User: What is the target, and where does the binder sit?

Target: MIGEKMSDKEKEIYNALKTVIDPELTVNLVDLGFIYDIQVEDRTAIIKMTLTIMGCPLTELLNKEITTAVTFVPQIEKCKINLVWYPQWTPDKMSRAARLILGIH

Starting nanobody: QVQLVESGGGLVQAGGSLRLSCVVSGSVSDVLRMGWYRQAPGKQRELVAAINVKGMTNYVDSVKGRFTISKDNAKKTVYLQMNSLKPEDTADYFCNLQPFGDPDDDVWGQGTQVTVSS

Predicted complex (target, then binder):
């Protein structure tokens, strides 16, 4: 859903999120299936996303890397991260390439 | 509490140059980016230039090639070098500091007026 009906600005944000790497899994957040939705309101990007577990110690680092990448997108001045735990993340949310890289399946 | 103090505005003839400075004082948490905004009479405040934590810069199209944003972390100061000034650059210029975290926690200076005469 997220990649097929996005506006041009949402696609730019999606591509920016591909530059953010989870340092433990060494795969970008998009390929990990962590990004559930991207919305733009005025000059604010709103990122609905998840992680593998609640309370992940990397949450602060990832929030900073996401915010830095997203606010560099032209005409995006602010980034709000909506971290959710439903629907629960599963390995099925990863791209095929990411599953092959991580040896899952 | 963090405070931003701008300086360097003034009256200048078209084609001239000005350098704006923004000094950050007080306690500063992790800073995502700093920037310069401007507001002309009857218009909304618009972003002019920004520089982020990684030193990457953004500019509005109308100032590209003429304005340069830079920072000096030791002096806690952000600069806007404004060259080839045009009458349409006339505005109040405001420094903005955006910390990481809640995007509504940004801080504004009180502004410095730039007037470009033809």
């Amino acid at each position: 859903m997220i990649g097929e009906k996005m506006s041009d600005k949402e696609k730019e944000i999606y591509n920016a999120l591909k530059t953010v790497i989870d340092p433990e899994l060494t795969v970008n957040l998009v390929d990990l299936g962590f990004i559930y939705d991207i919305q733009v309101e005025d000059r604010t990007a709103i990122i609905k996303m998840t992680l593998t577990i609640m309370g992940c110690p990397l949450t602060e680092l990832l929030n900073k890397e996401i915010t830095t990448a997203v606010t560099f997108v032209p005409q995006i001045e602010k980034c709000k991260i909506n971290l959710v735990w439903y629907p629960q993340w599963t390995p099925d949310k990863m791209s095929r390439a990411a599953r092959l890289i991580l040896g899952i399946h | 509490q963090v405070q931003l103090v701008e300086s360097g505005g003034g009256l200048v003839q078209a084609g001239g140059s000005l350098r704006l400075s923004c000094v950050v004082s007080g306690s500063v948490s992790d800073v995502l980016r700093m920037g310069w905004y401007r507001q002309a009479p009857g218009k909304q405040r618009e972003l002019v230039a920004a520089i982020n934590v990684k030193g990457m810069t953004n500019y509005v199209d109308s100032v590209k090639g003429r304005f340069t944003i830079s920072k000096d972390n030791a002096k806690k100061t952000v600069y806007l070098q404004m060259n080839s000034l045009k009458p349409e650059d006339t505005a109040d210029y405001f420094c903005n500091l955006q910390p990481f975290g809640d995007p509504d926690d940004d801080v504004w200076g009180q502004g410095t007026q730039v007037t470009v005469s033809s």

Advisor: It is a MIP18 family-like domain-containing protein from Lactobacillaceae. The nanobody covers a helix face running from target K64 to F72, plus the following loop and strand around E77, K78 and K80. Numbering is sequential along each chain, with no antibody scheme. All structures and outcomes here are computational predictions, untested by experiment.

User: Take the binder swaps M56L and P103Q. M56 in CDR2 rests on target F72, while P103 in CDR3 lies against target K78 and K80, its backbone hydrogen-bonding to K78.

Advisor: This variant ranks higher and becomes the best design so far. L56 keeps the F72 contact, Q103 only grazes K78, and binder V53 now meets target T68. Binder R33 loses a hydrogen bond to target E77, but D30 escapes the like charge of target E60. That relief may help, though neither swap can be credited alone.

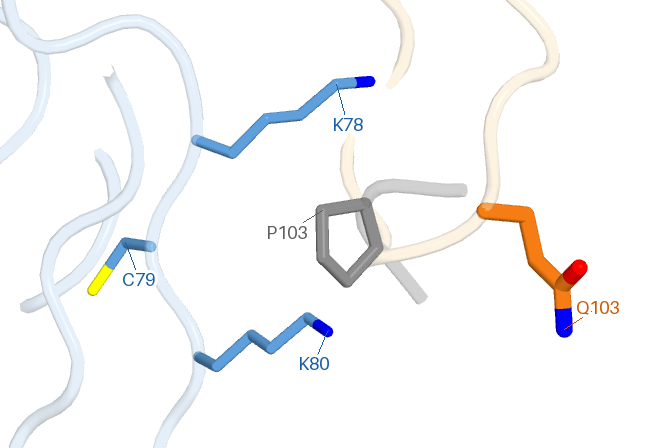
P103Q beside target K78, C79 and K80, with the old side chain gray, the new one orange and target residues blue. Only one of the repeated predictions is pictured each time, with dashes for its possible hydrogen bonds; a bond that most other predictions lack is treated as absent in the text.

User: What about R33Y with K54S? R33 in CDR1 hydrogen-bonds to target T71's backbone, and K54 in CDR2 makes a salt bridge to target E65 and touches T68.

Advisor: Computed binding goes down sharply, and no reliable pose emerges. Losing two positive charges near acidic target residues may be responsible.

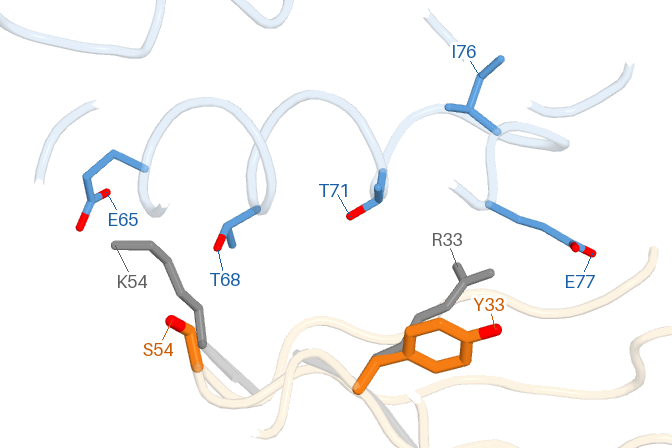
R33Y and K54S overlaid on the earlier pose, near target E65, T68, T71 and E77.

User: And D30E with F100L? D30 in CDR1 forms a salt bridge with target K64, and F100 in CDR3 leans on target K64 and T67.

Advisor: The variant is predicted to bind far more weakly, and its placement is uncertain. Both swaps preserve the general chemistry, so the aspartate's length or the ring's flat shape may matter.

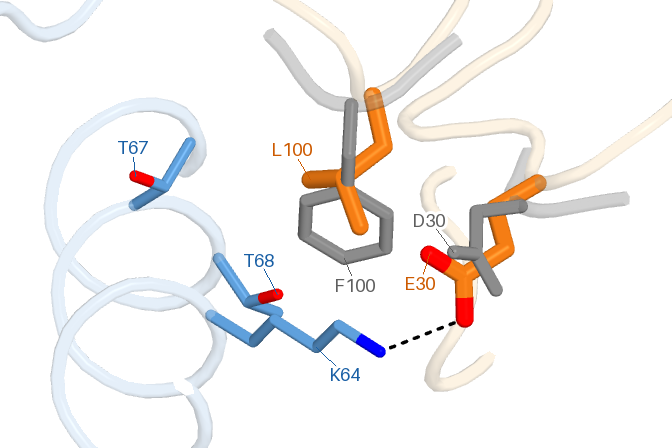
D30E and F100L near target K64, T67 and T68.

User: How do V28F and L32N fare in CDR1? V28 has no consistent partner, while L32 sits against target T67, T68 and T71.

Advisor: The ranking is essentially unchanged, so neither is kept. F28 also finds no lasting contact. N32 hydrogen-bonds to T68 and T71, perhaps just offsetting the lost hydrophobic packing.

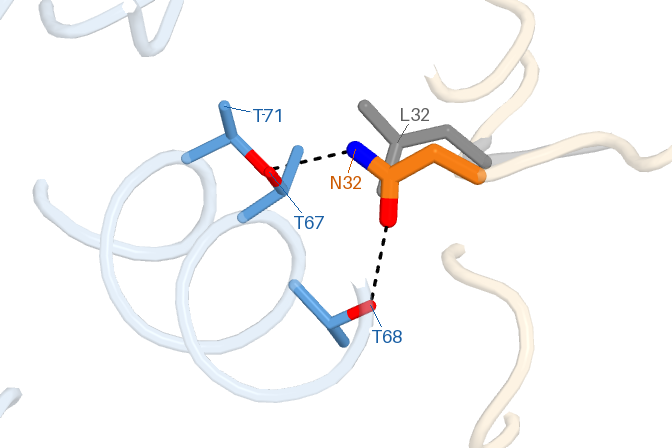
L32N beside target T67, T68 and T71.

User: What of K54N and F100Y? K54 touches target E65 and T68, and F100 touches K64 and T67.

Advisor: This pair is inferior by the score. Y100 keeps the packing and adds a hydrogen bond to T68, but N54 loses the salt bridge and binder V53 leaves T68. The new bond may not repay those losses.

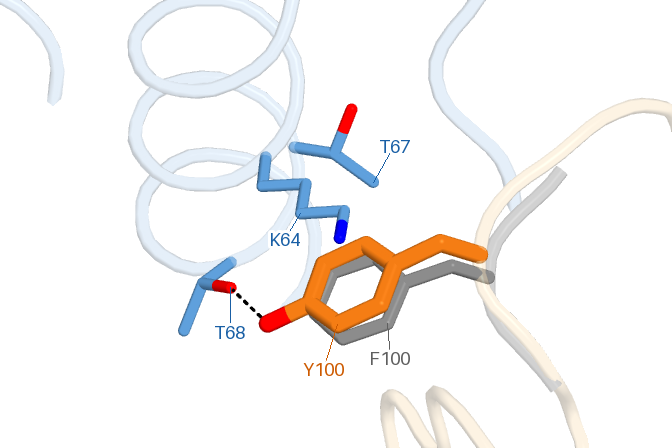
F100Y with target K64, T67 and T68.

User: Suppose L32N comes with L56Q. L32 contacts the three target threonines, and L56 contacts target F72.

Advisor: Together they are predicted to boost binding, and both join the best design so far. N32 again hydrogen-bonds to T68 and T71, its amide suiting their hydroxyls. Q56 stays on F72, and binder N52 gains contact with T68. Since L32N made no difference alongside V28F, glutamine may contribute, but no variant tests it alone.

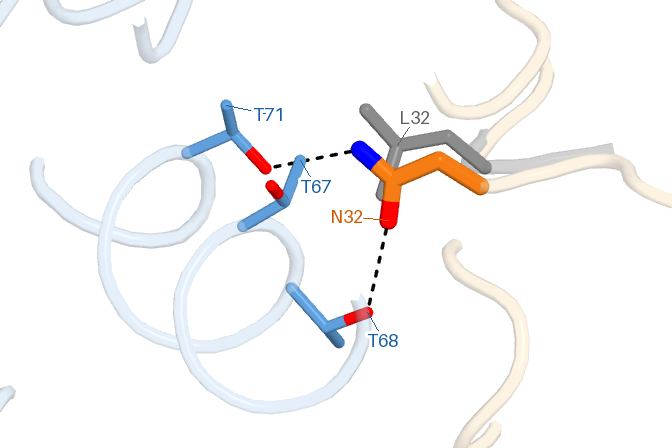
L32N facing target T67, T68 and T71.

User: What happens with F100H and Q103P? F100 lies on target K64 and T67, and Q103 just brushes K78.

Advisor: The variant ranks much lower. H100 keeps the same partners and proline regains its original K78 and K80 contacts, while binder V53 loses target T68. These contacts hardly explain so large a drop, though the smaller, more polar histidine may pack less well.

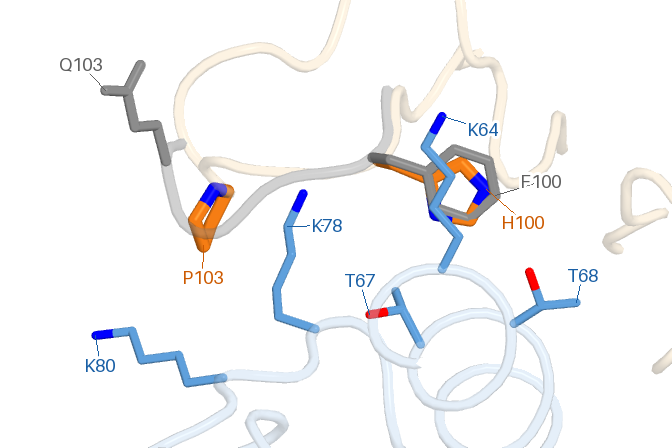
F100H and Q103P near target K64, T67, K78 and K80.

User: How about N32F with R33Q? N32 hydrogen-bonds to target T68 and T71, while R33 now only skims T71, I76 and E77.

Advisor: Computed binding goes down steeply, with no dependable pose. Phenylalanine cannot make asparagine's side-chain hydrogen bonds and may crowd the helix. Arginine's charge could also count despite its light contact.

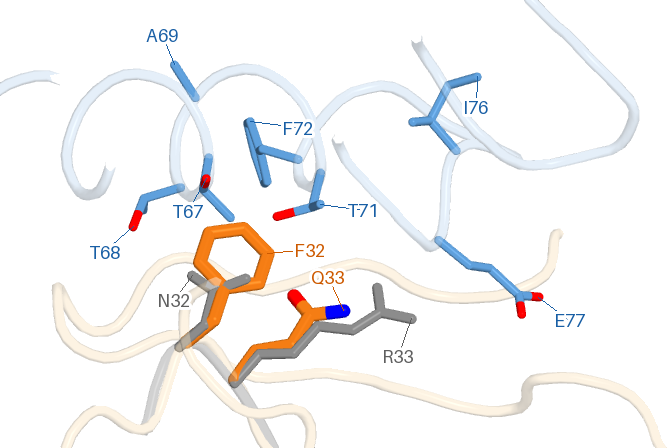
N32F and R33Q superimposed on the earlier pose, near target T68, T71, I76 and E77.

User: And D102L with D104F in CDR3? D102 lightly touches target C79, K80 and I81, and D104 grazes K78.

Advisor: Predicted binding stays about level, and the swaps are dropped. L102 settles against K78 and K80, while F104 remains marginal. Neither acid seems essential, even beside these lysines.

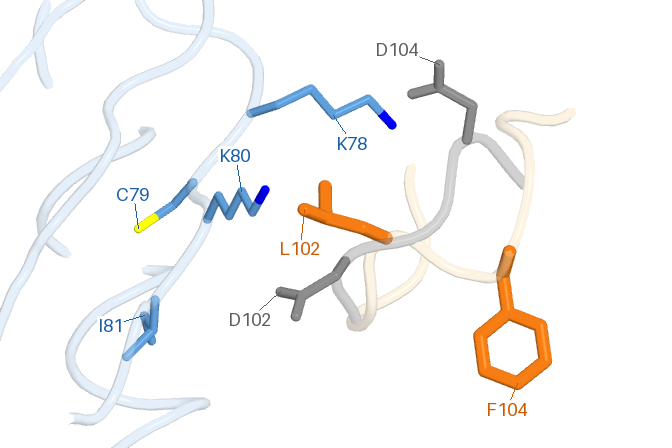
D102L and D104F along target K78, C79, K80 and I81.

User: What do D30Y and D104R do? D30 nestles against target K64 in a salt bridge, and D104 is at the edge of K78.

Advisor: They are predicted to diminish binding greatly. Neither new residue holds a contact. The lost K64 bridge is a likely cause, although arginine may also be repelled by K78.

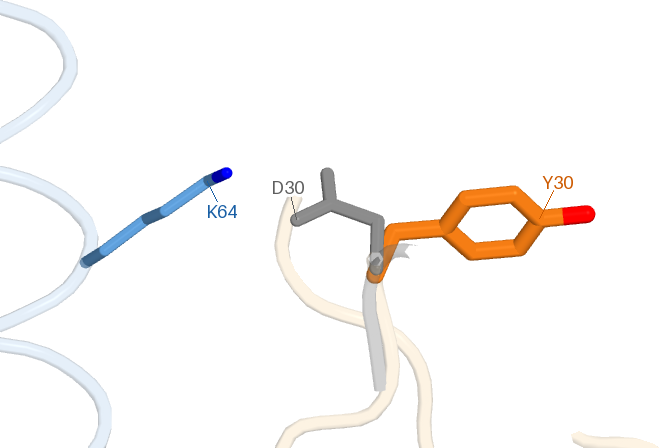
D30Y near target K64.

User: Consider N58I and Q98R. N58 in CDR2 touches target F72 and hydrogen-bonds to its backbone, and Q98 in CDR3 bonds to target E77's backbone.

Advisor: By the score this variant is far inferior, and it has no trustworthy pose. Backbone hydrogen bonds need precise geometry: isoleucine has no polar group to offer, and arginine may be too long.

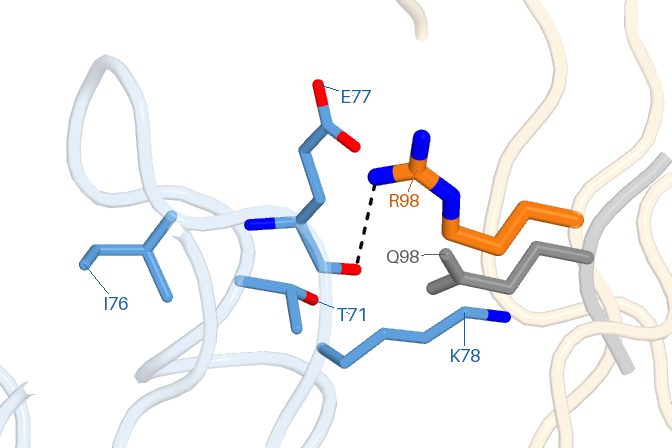
Q98R near target T71, I76, E77 and K78.

User: What about N32K with D106T? N32 bonds to target T68 and T71, and D106 in CDR3 forms a salt bridge with target K78.

Advisor: The prediction is for much weaker binding, with the pose unresolved. Lysine may fit poorly between the threonines, and threonine at binder position 106 has no charge to pair with K78.

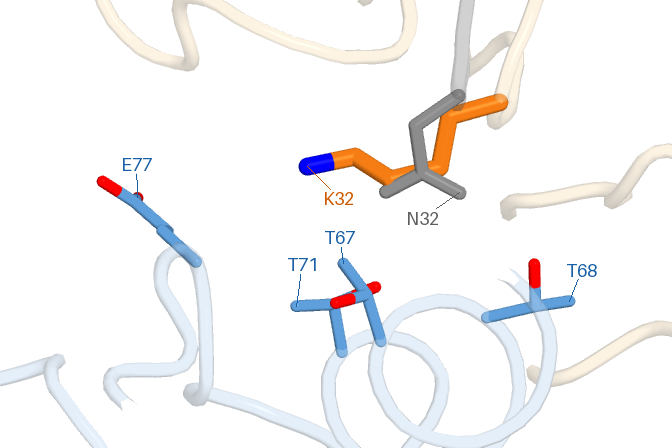
N32K near target T67, T68, T71 and E77.

User: And R33I with N58D? R33 skims target T71, I76 and E77, while N58 touches F72 and bonds to its backbone.

Advisor: It ranks far lower, again without a convincing pose. Aspartate matches asparagine's shape but lacks its hydrogen-bond donor. Both swaps also make the binder more negative, which may be unwelcome near target E77.

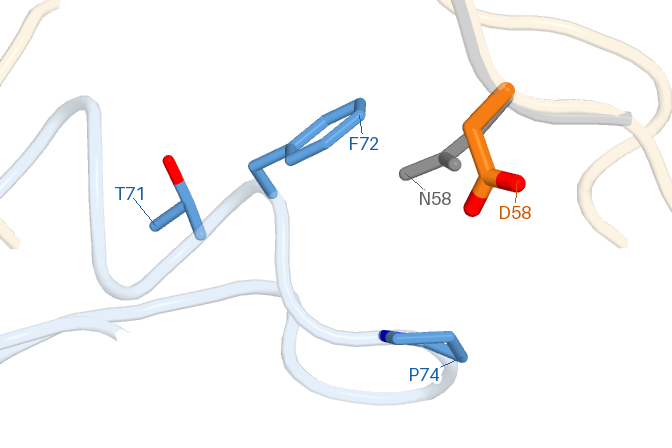
N58D laid over the earlier pose, beside target T71, F72 and P74.

User: How do D30K and K54R compare? D30 pairs with target K64, and K54 pairs with E65 while touching T68.

Advisor: Computed binding goes down heavily, and the binder cannot be placed with confidence. D30K would turn attraction to K64 into repulsion, the likelier problem, though arginine's bulk could contribute.

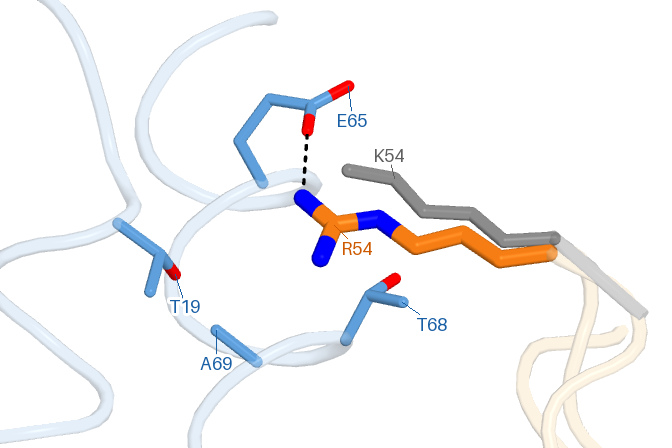
K54R near target E65, T68 and A69.

User: What of Q56T and D102Y? Q56 rests on target F72, and D102 brushes C79, K80 and I81.

Advisor: The pair is predicted to diminish binding substantially. T56 retains F72, binder R33 and N52 also reach it, and Y102 spreads over target T44, K78, C79 and K80. The larger footprint leaves the decline unexplained.

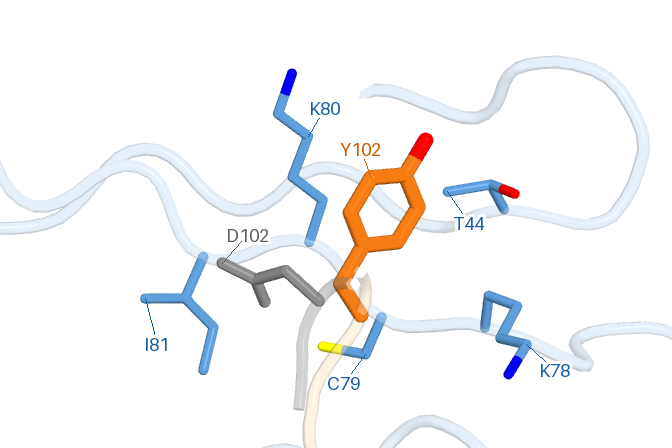
D102Y against target T44, K78, C79 and K80.

User: And N52V with Q56M in CDR2? N52 touches target T68, and Q56 touches F72.

Advisor: This variant ranks much lower. V52 contacts T68 and F72, and M56 stays on F72, but binder V53 and K54 both lose T68. The more hydrophobic loop may sit differently on the helix.

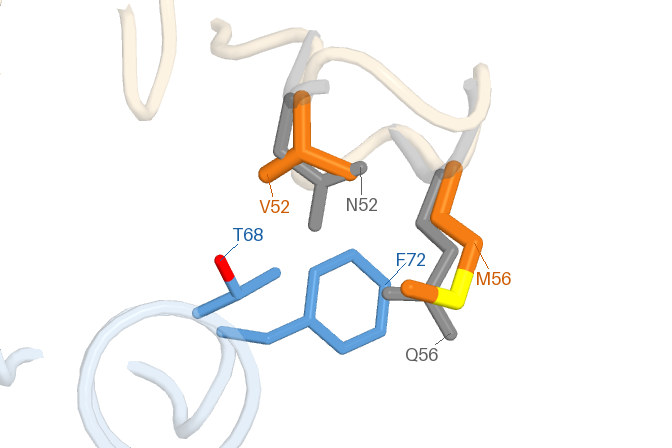
N52V and Q56M beside target T68 and F72.

User: Which design comes out best overall?

Advisor: The one carrying L32N, M56Q and P103Q. It ranks far higher than the start, with a moderately confident predicted interface.

Final nanobody: QVQLVESGGGLVQAGGSLRLSCVVSGSVSDVNRMGWYRQAPGKQRELVAAINVKGQTNYVDSVKGRFTISKDNAKKTVYLQMNSLKPEDTADYFCNLQPFGDQDDDVWGQGTQVTVSS

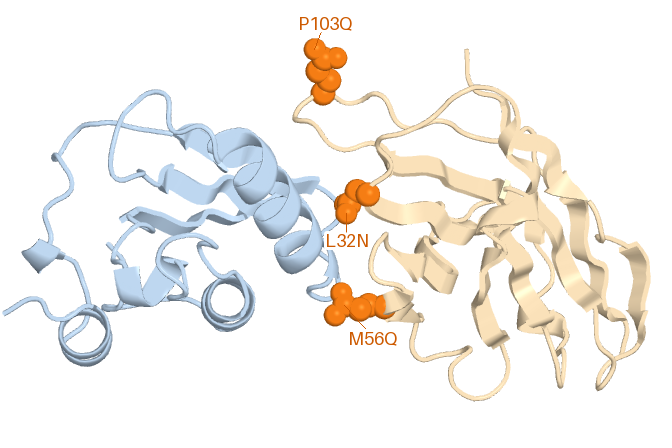
The whole final complex, with the target pale blue, the binder pale orange and side chains that differ from the start as orange spheres.

User: So what does this target want from a binder?

Advisor: The predictions favor complementary charges: binder D30 for target K64, K54 for E65, and D106 for K78. They also favor neutral amides, with binder N32 bonding to target T68 and T71, N58 and Q98 bonding to the backbones of F72 and E77, and Q56 resting on F72. Binder N52 and V53 cover target T68, while F100 supplies a flat, nonpolar ring against K64 and T67.

Binder positions 28, 102 and 104 tolerate some hydrophobic replacements without gain. The predictions argue against breaking the salt bridges, putting large side chains at binder position 32, or replacing F100 or the lightly touching R33, and extra contacts alone are no sign of progress. Because the swaps come in pairs, each single-position preference remains an inference.